Recognition of an SCP domain-containing protein by a nanobody

The target is an SCP domain-containing protein from Mesangiospermae.

Target sequence: MDTSLLIRYQRDKKSCQFADMSSTKYGMNQLWASGIPVTPQAAVESWVEKKKYYNNVNNTCAPHHNCGVYKQVVWRNSTEVGCAQAKCSKDHVTLIICLYYPPGNVIGQKPY

Starting nanobody, numbered sequentially along the chain: EVQLVESGGGLVQAGGSLRLSCVASGISIDGDNLAWYRQPPGNERDWVATILLSLTGYADSVKGRFTVSRDNAKNTLYLQMNSLEPEDTATYYCWDQEYPIWGQGTLVTVSS

A model of the two together, with the target as the first chain:
């Protein structure tokens, strides 16, 4: 497990986001929350809540919902995960990012 | 079509109370990262309160006076506003981070 997945992060208000991880090497989930001290555990819990919208038989998601975050959390072939937390000054925003390796959400495949 | 519709705003005397509602349609808000923001006349939109899972958070200016809650069965986010002050005058917006989407806003005017 790569516990050194530290994401460099610009702290000014305009760029309050994680560094660009446009590489396709990792699967990625992220959460942006104002005013609460969200931990990586709470972020994962919120992503798992999307299971209620996911149909594994058809590999489909209820309209207007994002099941990709759930599918990445439970993706059988993703064997490593690393998460980072950052805070912004405006509105006490907490940003959580978790990276998964090998990446999940491969087109045409199911998480389990 | 996905919509968030606020209601419950109006004119109230200082020291009074209002309860704002934000009804979602087209999606379920159950498990979503939800927030209230407000925009005072001629000013920027400011964060007021957040609810995610069992976690809640409040801006310092409203802490102890405002309470955010949700009723998943009614697909509705609430903001209970007590001990209102003229400084609370603003258009109040609900926000769902998961989509993301803003409501249209409801005006609250607090007279002295």
């Amino acid at each position: 497990m790569d516990t050194s997945l530290l994401i460099r992060y610009q702290r000014d208000k305009k760029s309050c986001q994680f560094a660009d991880m446009s590489s396709t090497k990792y699967g990625m989930n992220q959460l942006w929350a104002s005013g609460i001290p969200v931990t990586p555990q709470a972020a994962v819990e919120s992503w798992v809540e999307k299971k209620k919208y996911y149909n594994n038989v058809n590999n489909t998601c209820a309209p207007h919902h994002n099941c990709g975050v759930y599918k990445q959390v439970v993706w059988r072939n993703s064997t490593e995960v690393g998460c980072a937390q950052a805070k912004c000054s405006k509105d006490h925003v907490t940003l959580i990012i978790c990276l998964y390796y090998p990446p999940g959400n491969v087109i045409g495949q199911k998480p389990y | 079509e996905v919509q968030l519709v606020e209601s419950g705003g109006g004119l109230v005397q200082a020291g009074g109370s209002l309860r704002l509602s934000c009804v979602a349609s087209g999606i379920s808000i159950d498990g979503d990262n939800l927030a209230w923001y407000r925009q005072p006349p001629g000013n920027e939109r400011d964060w007021v309160a957040t609810i995610l899972l069992s976690l809640t958070g409040y801006a310092d200016s409203v802490k102890g006076r405002f309470t955010v809650s949700r009723d998943n069965a009614k697909n509705t986010l609430y903001l209970q506003m007590n001990s209102l002050e003229p400084e609370d005058t603003a258009t109040y917006y609900c926000w769902d981070q998961e989509y993301p989407i803003w409501g249209q806003g409801t005006l609250v005017t607090v007279s002295s």

Every structure and outcome described here comes from computational prediction rather than measurement.

1. The first mutant carries three replacements in the binder: L to F at position 53 in CDR2, and E to F at position 98 and P to R at position 100 in CDR3. L53 rests against the target's helical residues E45 and S46, E98 forms a salt bridge with target K50, and P100 has no lasting contact. This form is predicted to grip the target more tightly, and it becomes the working design. F53 keeps the same partners, F98 lies against target K50, N66 and V69, and R100 reaches target F18. The backbones of binder S28 and G31 gain hydrogen bonds to target Y53 and S46, respectively. Added packing may outweigh the lost salt bridge, though this mutant alone cannot apportion the credit.

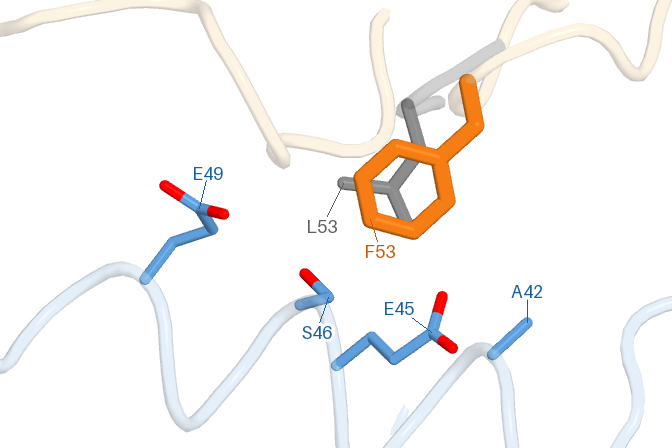
L to F at position 53 beside target A42, E45, S46 and E49, with the old side chain gray, the new one orange and target residues blue. Only one of the repeated predictions is pictured each time, with dashes for its possible hydrogen bonds; only those that persist from model to model count as bonds in the text.

2. This mutant combines G to T at position 31 in CDR1 with Q to M at position 97 and F to E at position 98 in CDR3. The G31 backbone bonds to target S46, Q97 touches target F18, L31 and W32, and F98 covers target K50, N66 and V69. The predicted verdict is a greatly impaired binder. T31 meets target E49 in place of the bond to S46, M97 keeps its neighbors, and E98 pairs with K50. Binder W95 also leaves target W32. Loss of aromatic packing is a plausible cause, but the three effects are entangled.

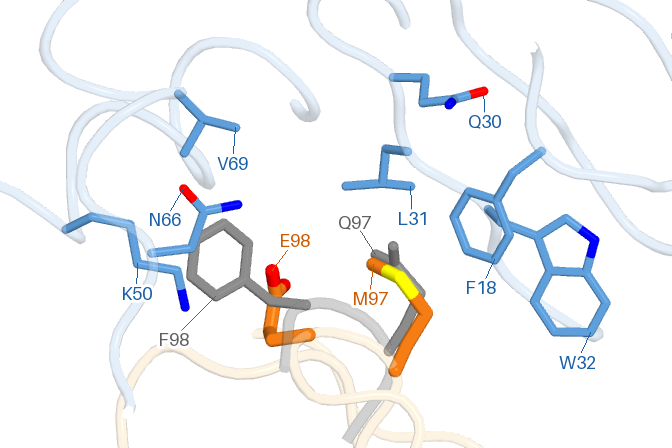
Q to M at position 97 and F to E at position 98, with target F18, L31, W32, K50, N66 and V69.

3. The replacement is F to G at position 98, where the ring touches target K50, N66 and V69. Its effect is to reduce predicted binding sharply. Glycine holds no persistent contact, and binder G31 loses its bond to target S46, although binder Y99 gains one to the backbone of target N66. The phenyl ring appears to supply packing that the rest of the loop cannot make up.

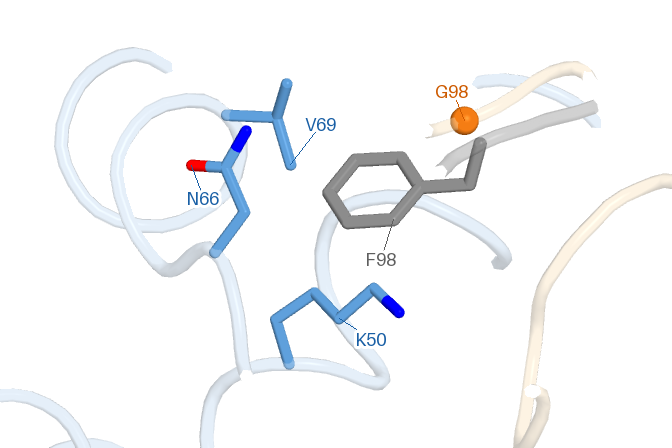
F to G at position 98, with target K50, N66 and V69.

4. Three replacements fall in CDR2: T to L at position 50, L to I at position 52 and F to L at position 53. T50 hydrogen-bonds to the backbone of target S34 and touches I36, L52 sits on target I36 and V38, and F53 lies on target E45 and S46. The mutant is expected to lose much of its affinity. It cannot be placed reliably on the target, so no new contacts explain the loss. Leucine does lack the hydroxyl of T50, which may contribute.

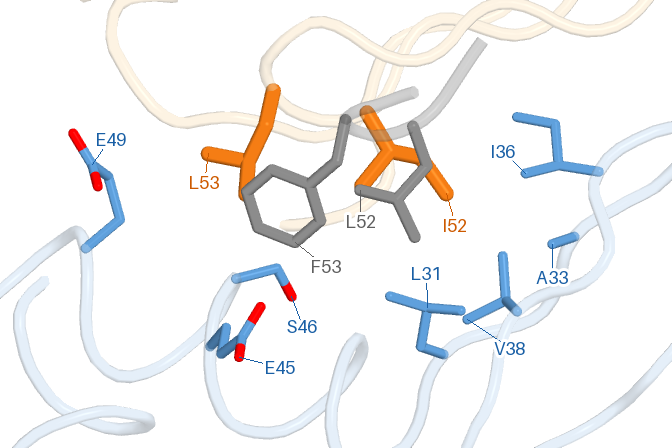
L to I at position 52 and F to L at position 53, with target I36, V38, E45 and S46.

5. The replacements are T to W at position 56 in CDR2, with Q to I at position 97 and R to K at position 100. T56 only grazes target I36, Q97 meets target F18, L31 and W32, and R100 also leans on F18. In this mutant the computed association is far weaker than in the working design. The modelled complex is too uncertain to read, leaving the responsible replacement unknown.

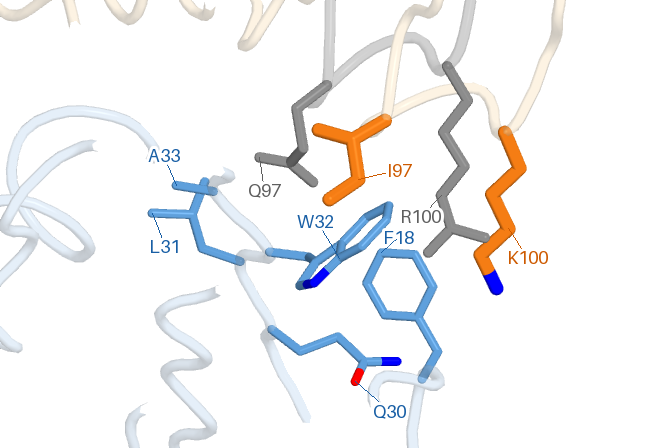
Q to I at position 97 and R to K at position 100, with target F18, Q30, L31, W32 and A33.

6. Here F to E at position 98 is made alone, exchanging the ring on target K50, N66 and V69 for the original acid. Introducing it greatly lowers predicted affinity. E98 makes only glancing contact with K50 and N66, and the binder's CDR1 contacts rearrange around target Y53, H64 and H65. This reversion isolates one replacement of the first mutant, and suggests that covering this patch is worth more than offering the lysine an opposite charge.

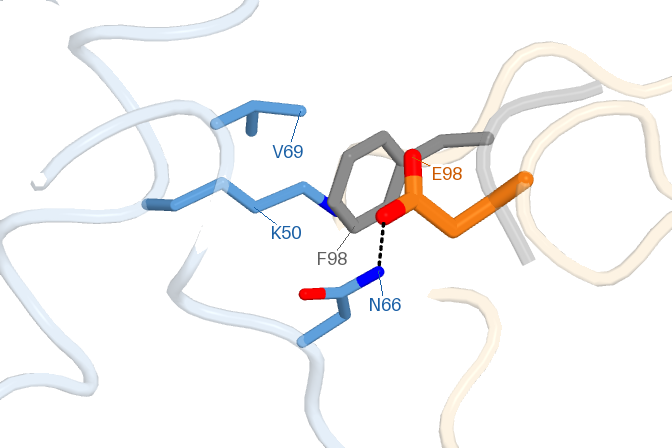
F to E at position 98, with target K50, N66 and V69.

7. The replacement F to W at position 98 puts a larger aromatic group where phenylalanine meets target K50, N66 and V69. This form is predicted to grip the target far less tightly. Tryptophan retains N66 and V69 but loses K50, while binder V2 and I27 part from target H64 and H65, respectively. Aromatic character alone seems insufficient, and the size and shape of the ring probably matter.

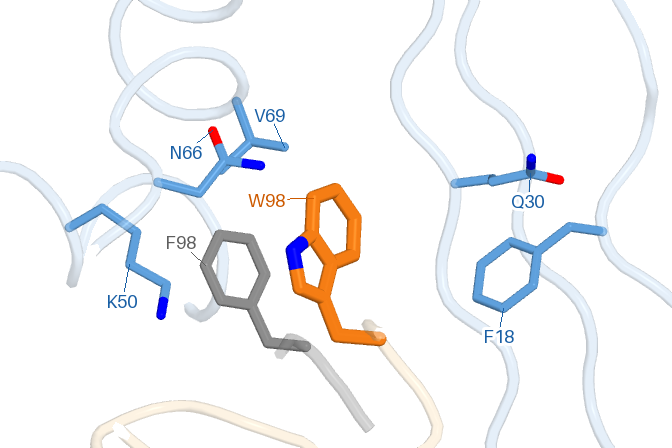
F to W at position 98, with target F18, Q30, K50, N66 and V69.

8. This mutant has Y to Q at position 99 in CDR3. In the working design, the tyrosine lies against target K50 and H65 and hydrogen-bonds to both. The computed verdict is an impaired binder. Glutamine finds no stable partner, and new contacts from binder W47 and T50 to target S34 do not compensate. A flexible amide can form hydrogen bonds, but it presumably lacks the reach and broad face that tyrosine uses here.

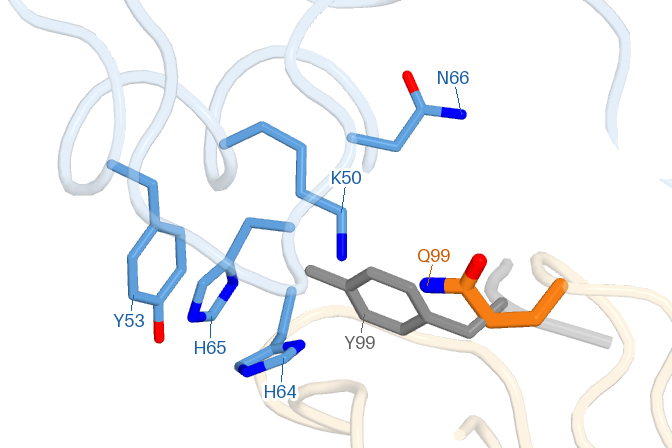
Y to Q at position 99, with target K50, Y53, H64, H65 and N66.

9. Each CDR receives a replacement: D to N at position 30, G to N at position 57 and R to H at position 100. D30 sits near the like charge of target E49, G57 brushes target G35 and I36, and R100 touches target F18. Together they reduce predicted binding severely. N30 only skims target E49 and K52, N57 contacts G35 and I36 and bonds to the G35 backbone, and H100 stays on F18. Binder V2 loses target H64, but with a repulsion relieved and a hydrogen bond added, the contacts do not explain so large a loss.

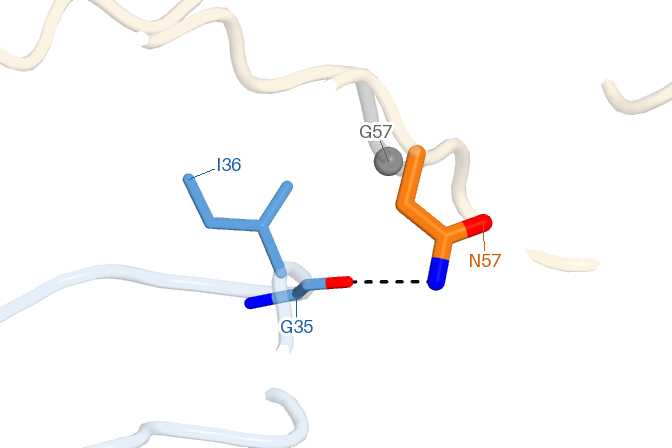
G to N at position 57, with target G35 and I36.

10. The replacement is L to V at position 52, whose leucine spans target I36 and V38. The mutant is expected to lose a great deal of affinity. Valine reaches only I36, and the backbone bonds from binder S28 and G31 to target Y53 and S46 disappear. The likely reason is reach: valine is also hydrophobic, but it is shorter and branches nearer the backbone.

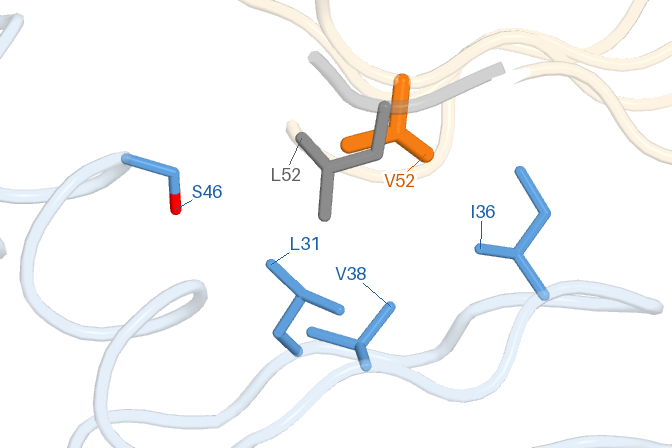
L to V at position 52, with target L31, I36, V38 and S46.

11. This mutant carries D to T at position 32 in CDR1, where the aspartate forms a salt bridge with target K50. Its modelled association with the target is much weaker than that of the working design. Threonine scarcely reaches the lysine, and nearby CDR1 contacts shift. With phenylalanine at position 98, D32 is the binder's only salt-bridge partner for K50, which may be why a neutral residue costs so much.

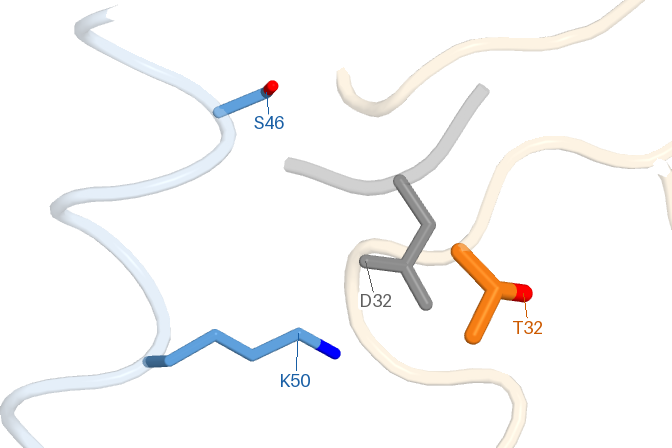
D to T at position 32, with target S46 and K50.

12. The replacement G to A at position 57 adds a methyl group where CDR2 lightly meets target G35 and I36. Introducing it lowers predicted affinity. Alanine settles against G35, while distant contacts with target Y53, H64 and H65 are reshuffled. The methyl may nudge the binder's seating, or the loop may need the backbone freedom of glycine.

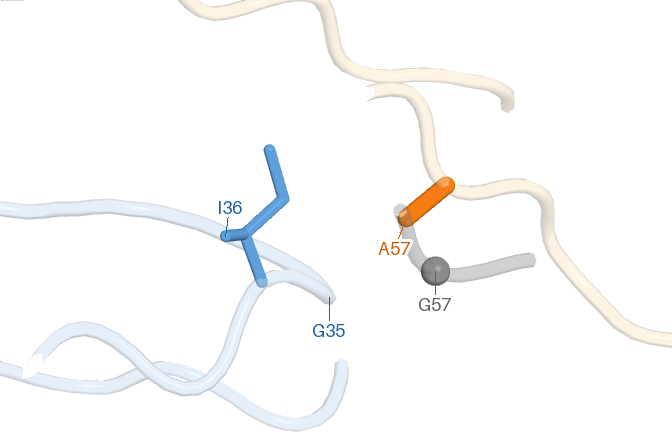
G to A at position 57, with target G35 and I36.

13. This mutant has I to L at position 29, a CDR1 residue with no regular contact with the target. The leucine form is predicted to grip more tightly, and it becomes the working design. L29 has no regular contact either, but its neighbors change partners: binder I27 moves from target H65 to H64, and the S28 backbone bonds to target H65 instead of Y53. The benefit is probably indirect, through the way the side chain shapes the loop.

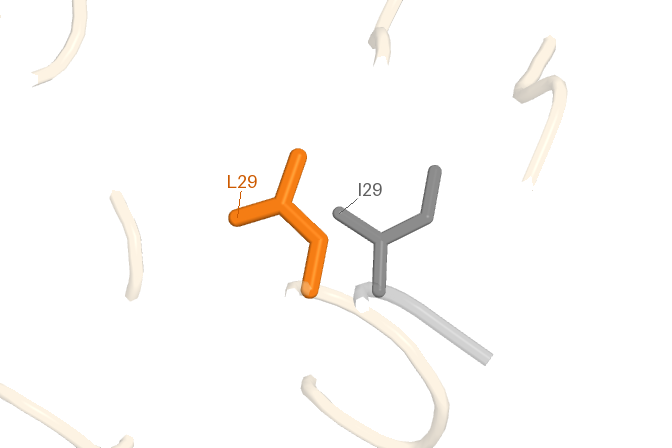
I to L at position 29, with no target residue near enough to be drawn.

14. The replacement F to H at position 98 sets a smaller, more polar ring where phenylalanine touches target K50, N66 and V69. The predicted verdict, against the new working design, is an impaired binder. Histidine keeps K50 and V69 but misses N66, and the side chain of binder S28 leaves target Y53. Of the residues tried at position 98, only phenylalanine lies firmly against all three partners, which plausibly explains its advantage.

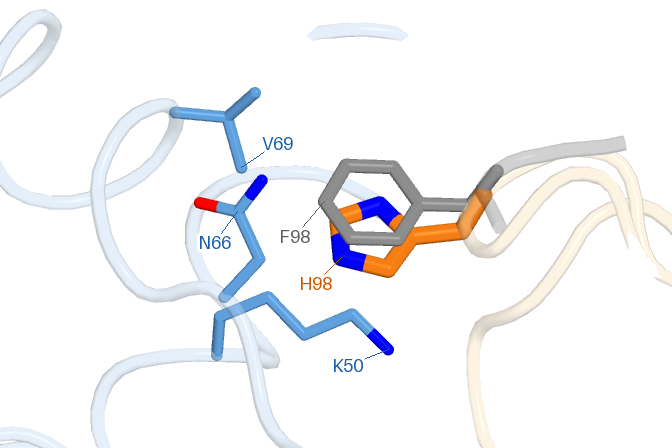
F to H at position 98, with target K50, N66 and V69.

15. This mutant carries S to E at position 28 in CDR1. The serine touches and hydrogen-bonds to target Y53, while its backbone bonds to target H65. What the replacement does is reduce predicted binding. E28 stays against Y53, now bonding to it through the backbone, and forms a salt bridge with target K52 as binder D30 loses its own to that lysine. The new ion pair thus seems merely to displace an old one, at the price of the serine's hydrogen bonds.

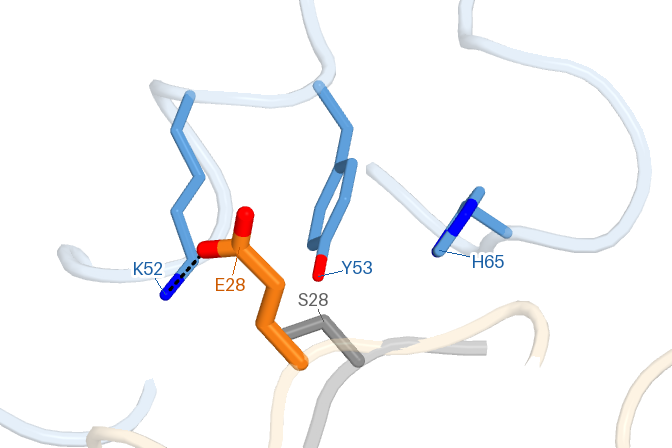
S to E at position 28, with target K52, Y53 and H65.

16. The replacement G to A at position 57 recurs, now with L29 present and the glycine still just brushing target G35 and I36. The mutant is expected to lose affinity. Alanine again meets G35, while binder V2 and I27 lose target H64 and binder S28 loses its hydrogen bond to target Y53, although other CDR1 contacts form. The same result in two backgrounds strengthens the inference that a side chain here disturbs the overall fit.

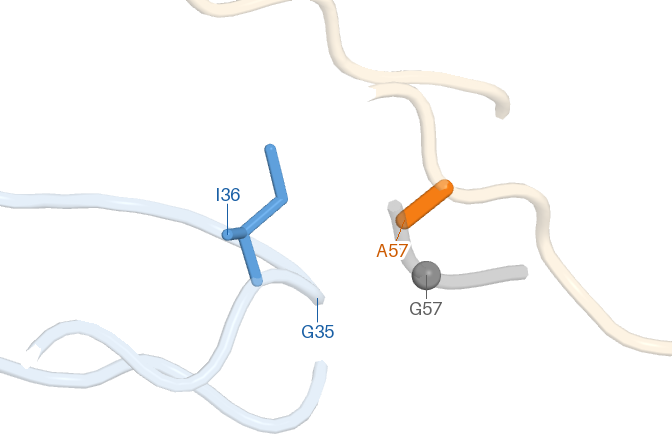
G to A at position 57, beside target G35 and I36.

17. The replacement is N to V at position 33 in CDR1. The asparagine hydrogen-bonds to the backbone of target W32 and touches target A33. In this mutant the computed association is stronger than in the working design, and the replacement is kept. Valine gives up that bond and rests on target L31 and A33, while binder Y99 gains a bond to the backbone of target N66. A small hydrophobic side chain probably suits these nonpolar strand residues better than an amide, which is costly to strip of water.

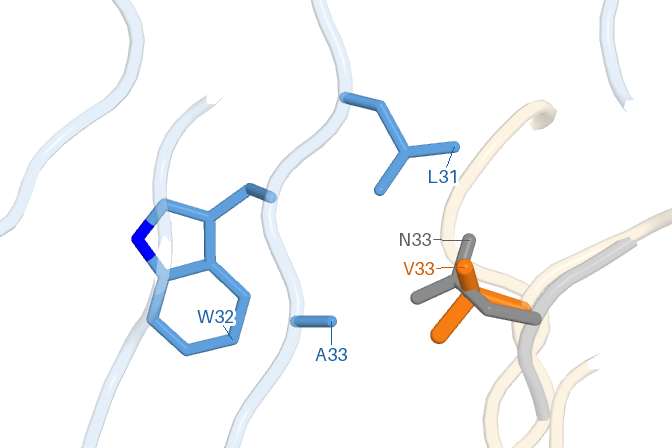
N to V at position 33, with target L31, W32 and A33.

The best design is mutant 17, which differs from the start by L29, V33, F53, F98 and R100. Its interface is modelled with confidence, and it is predicted to bind far better than the starting nanobody.

Final sequence: EVQLVESGGGLVQAGGSLRLSCVASGISLDGDVLAWYRQPPGNERDWVATILFSLTGYADSVKGRFTVSRDNAKNTLYLQMNSLEPEDTATYYCWDQFYRIWGQGTLVTVSS

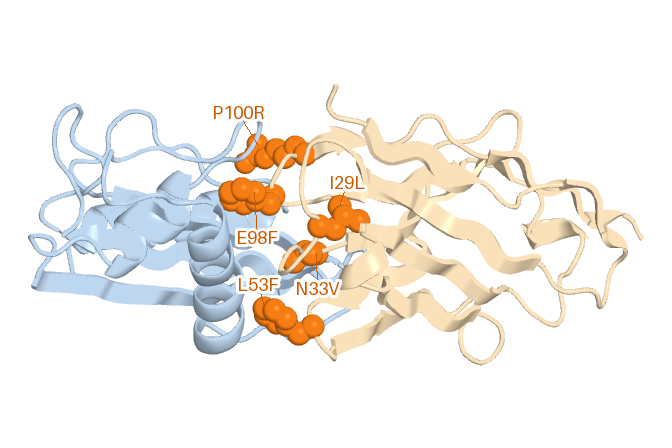
The final complex, with the target pale blue, the binder pale orange and side chains that differ from the start as orange spheres.

The predictions favor a binder that engages target K50 with both charge and packing: aspartate at position 32 for the salt bridge, and phenylalanine at 98 across target K50, N66 and V69. Tyrosine at 99 extends this patch to target H65. The target's nonpolar surface is best met by valine at 33, against L31 and A33, and by leucine at 52, long enough to span I36 and V38. Serine at 28 supplies hydrogen bonds, while leucine at 29 and glycine at 57 seem to help through loop shape. Binder F53 and R100 belong to the favored design, but their separate contributions are untested.

The predictions disfavor glycine, glutamate, tryptophan or histidine at binder position 98, as well as valine at 52, threonine at 32, glutamine at 99, glutamate at 28 and alanine at 57. They also suggest judging any added contact by what it displaces elsewhere in the interface.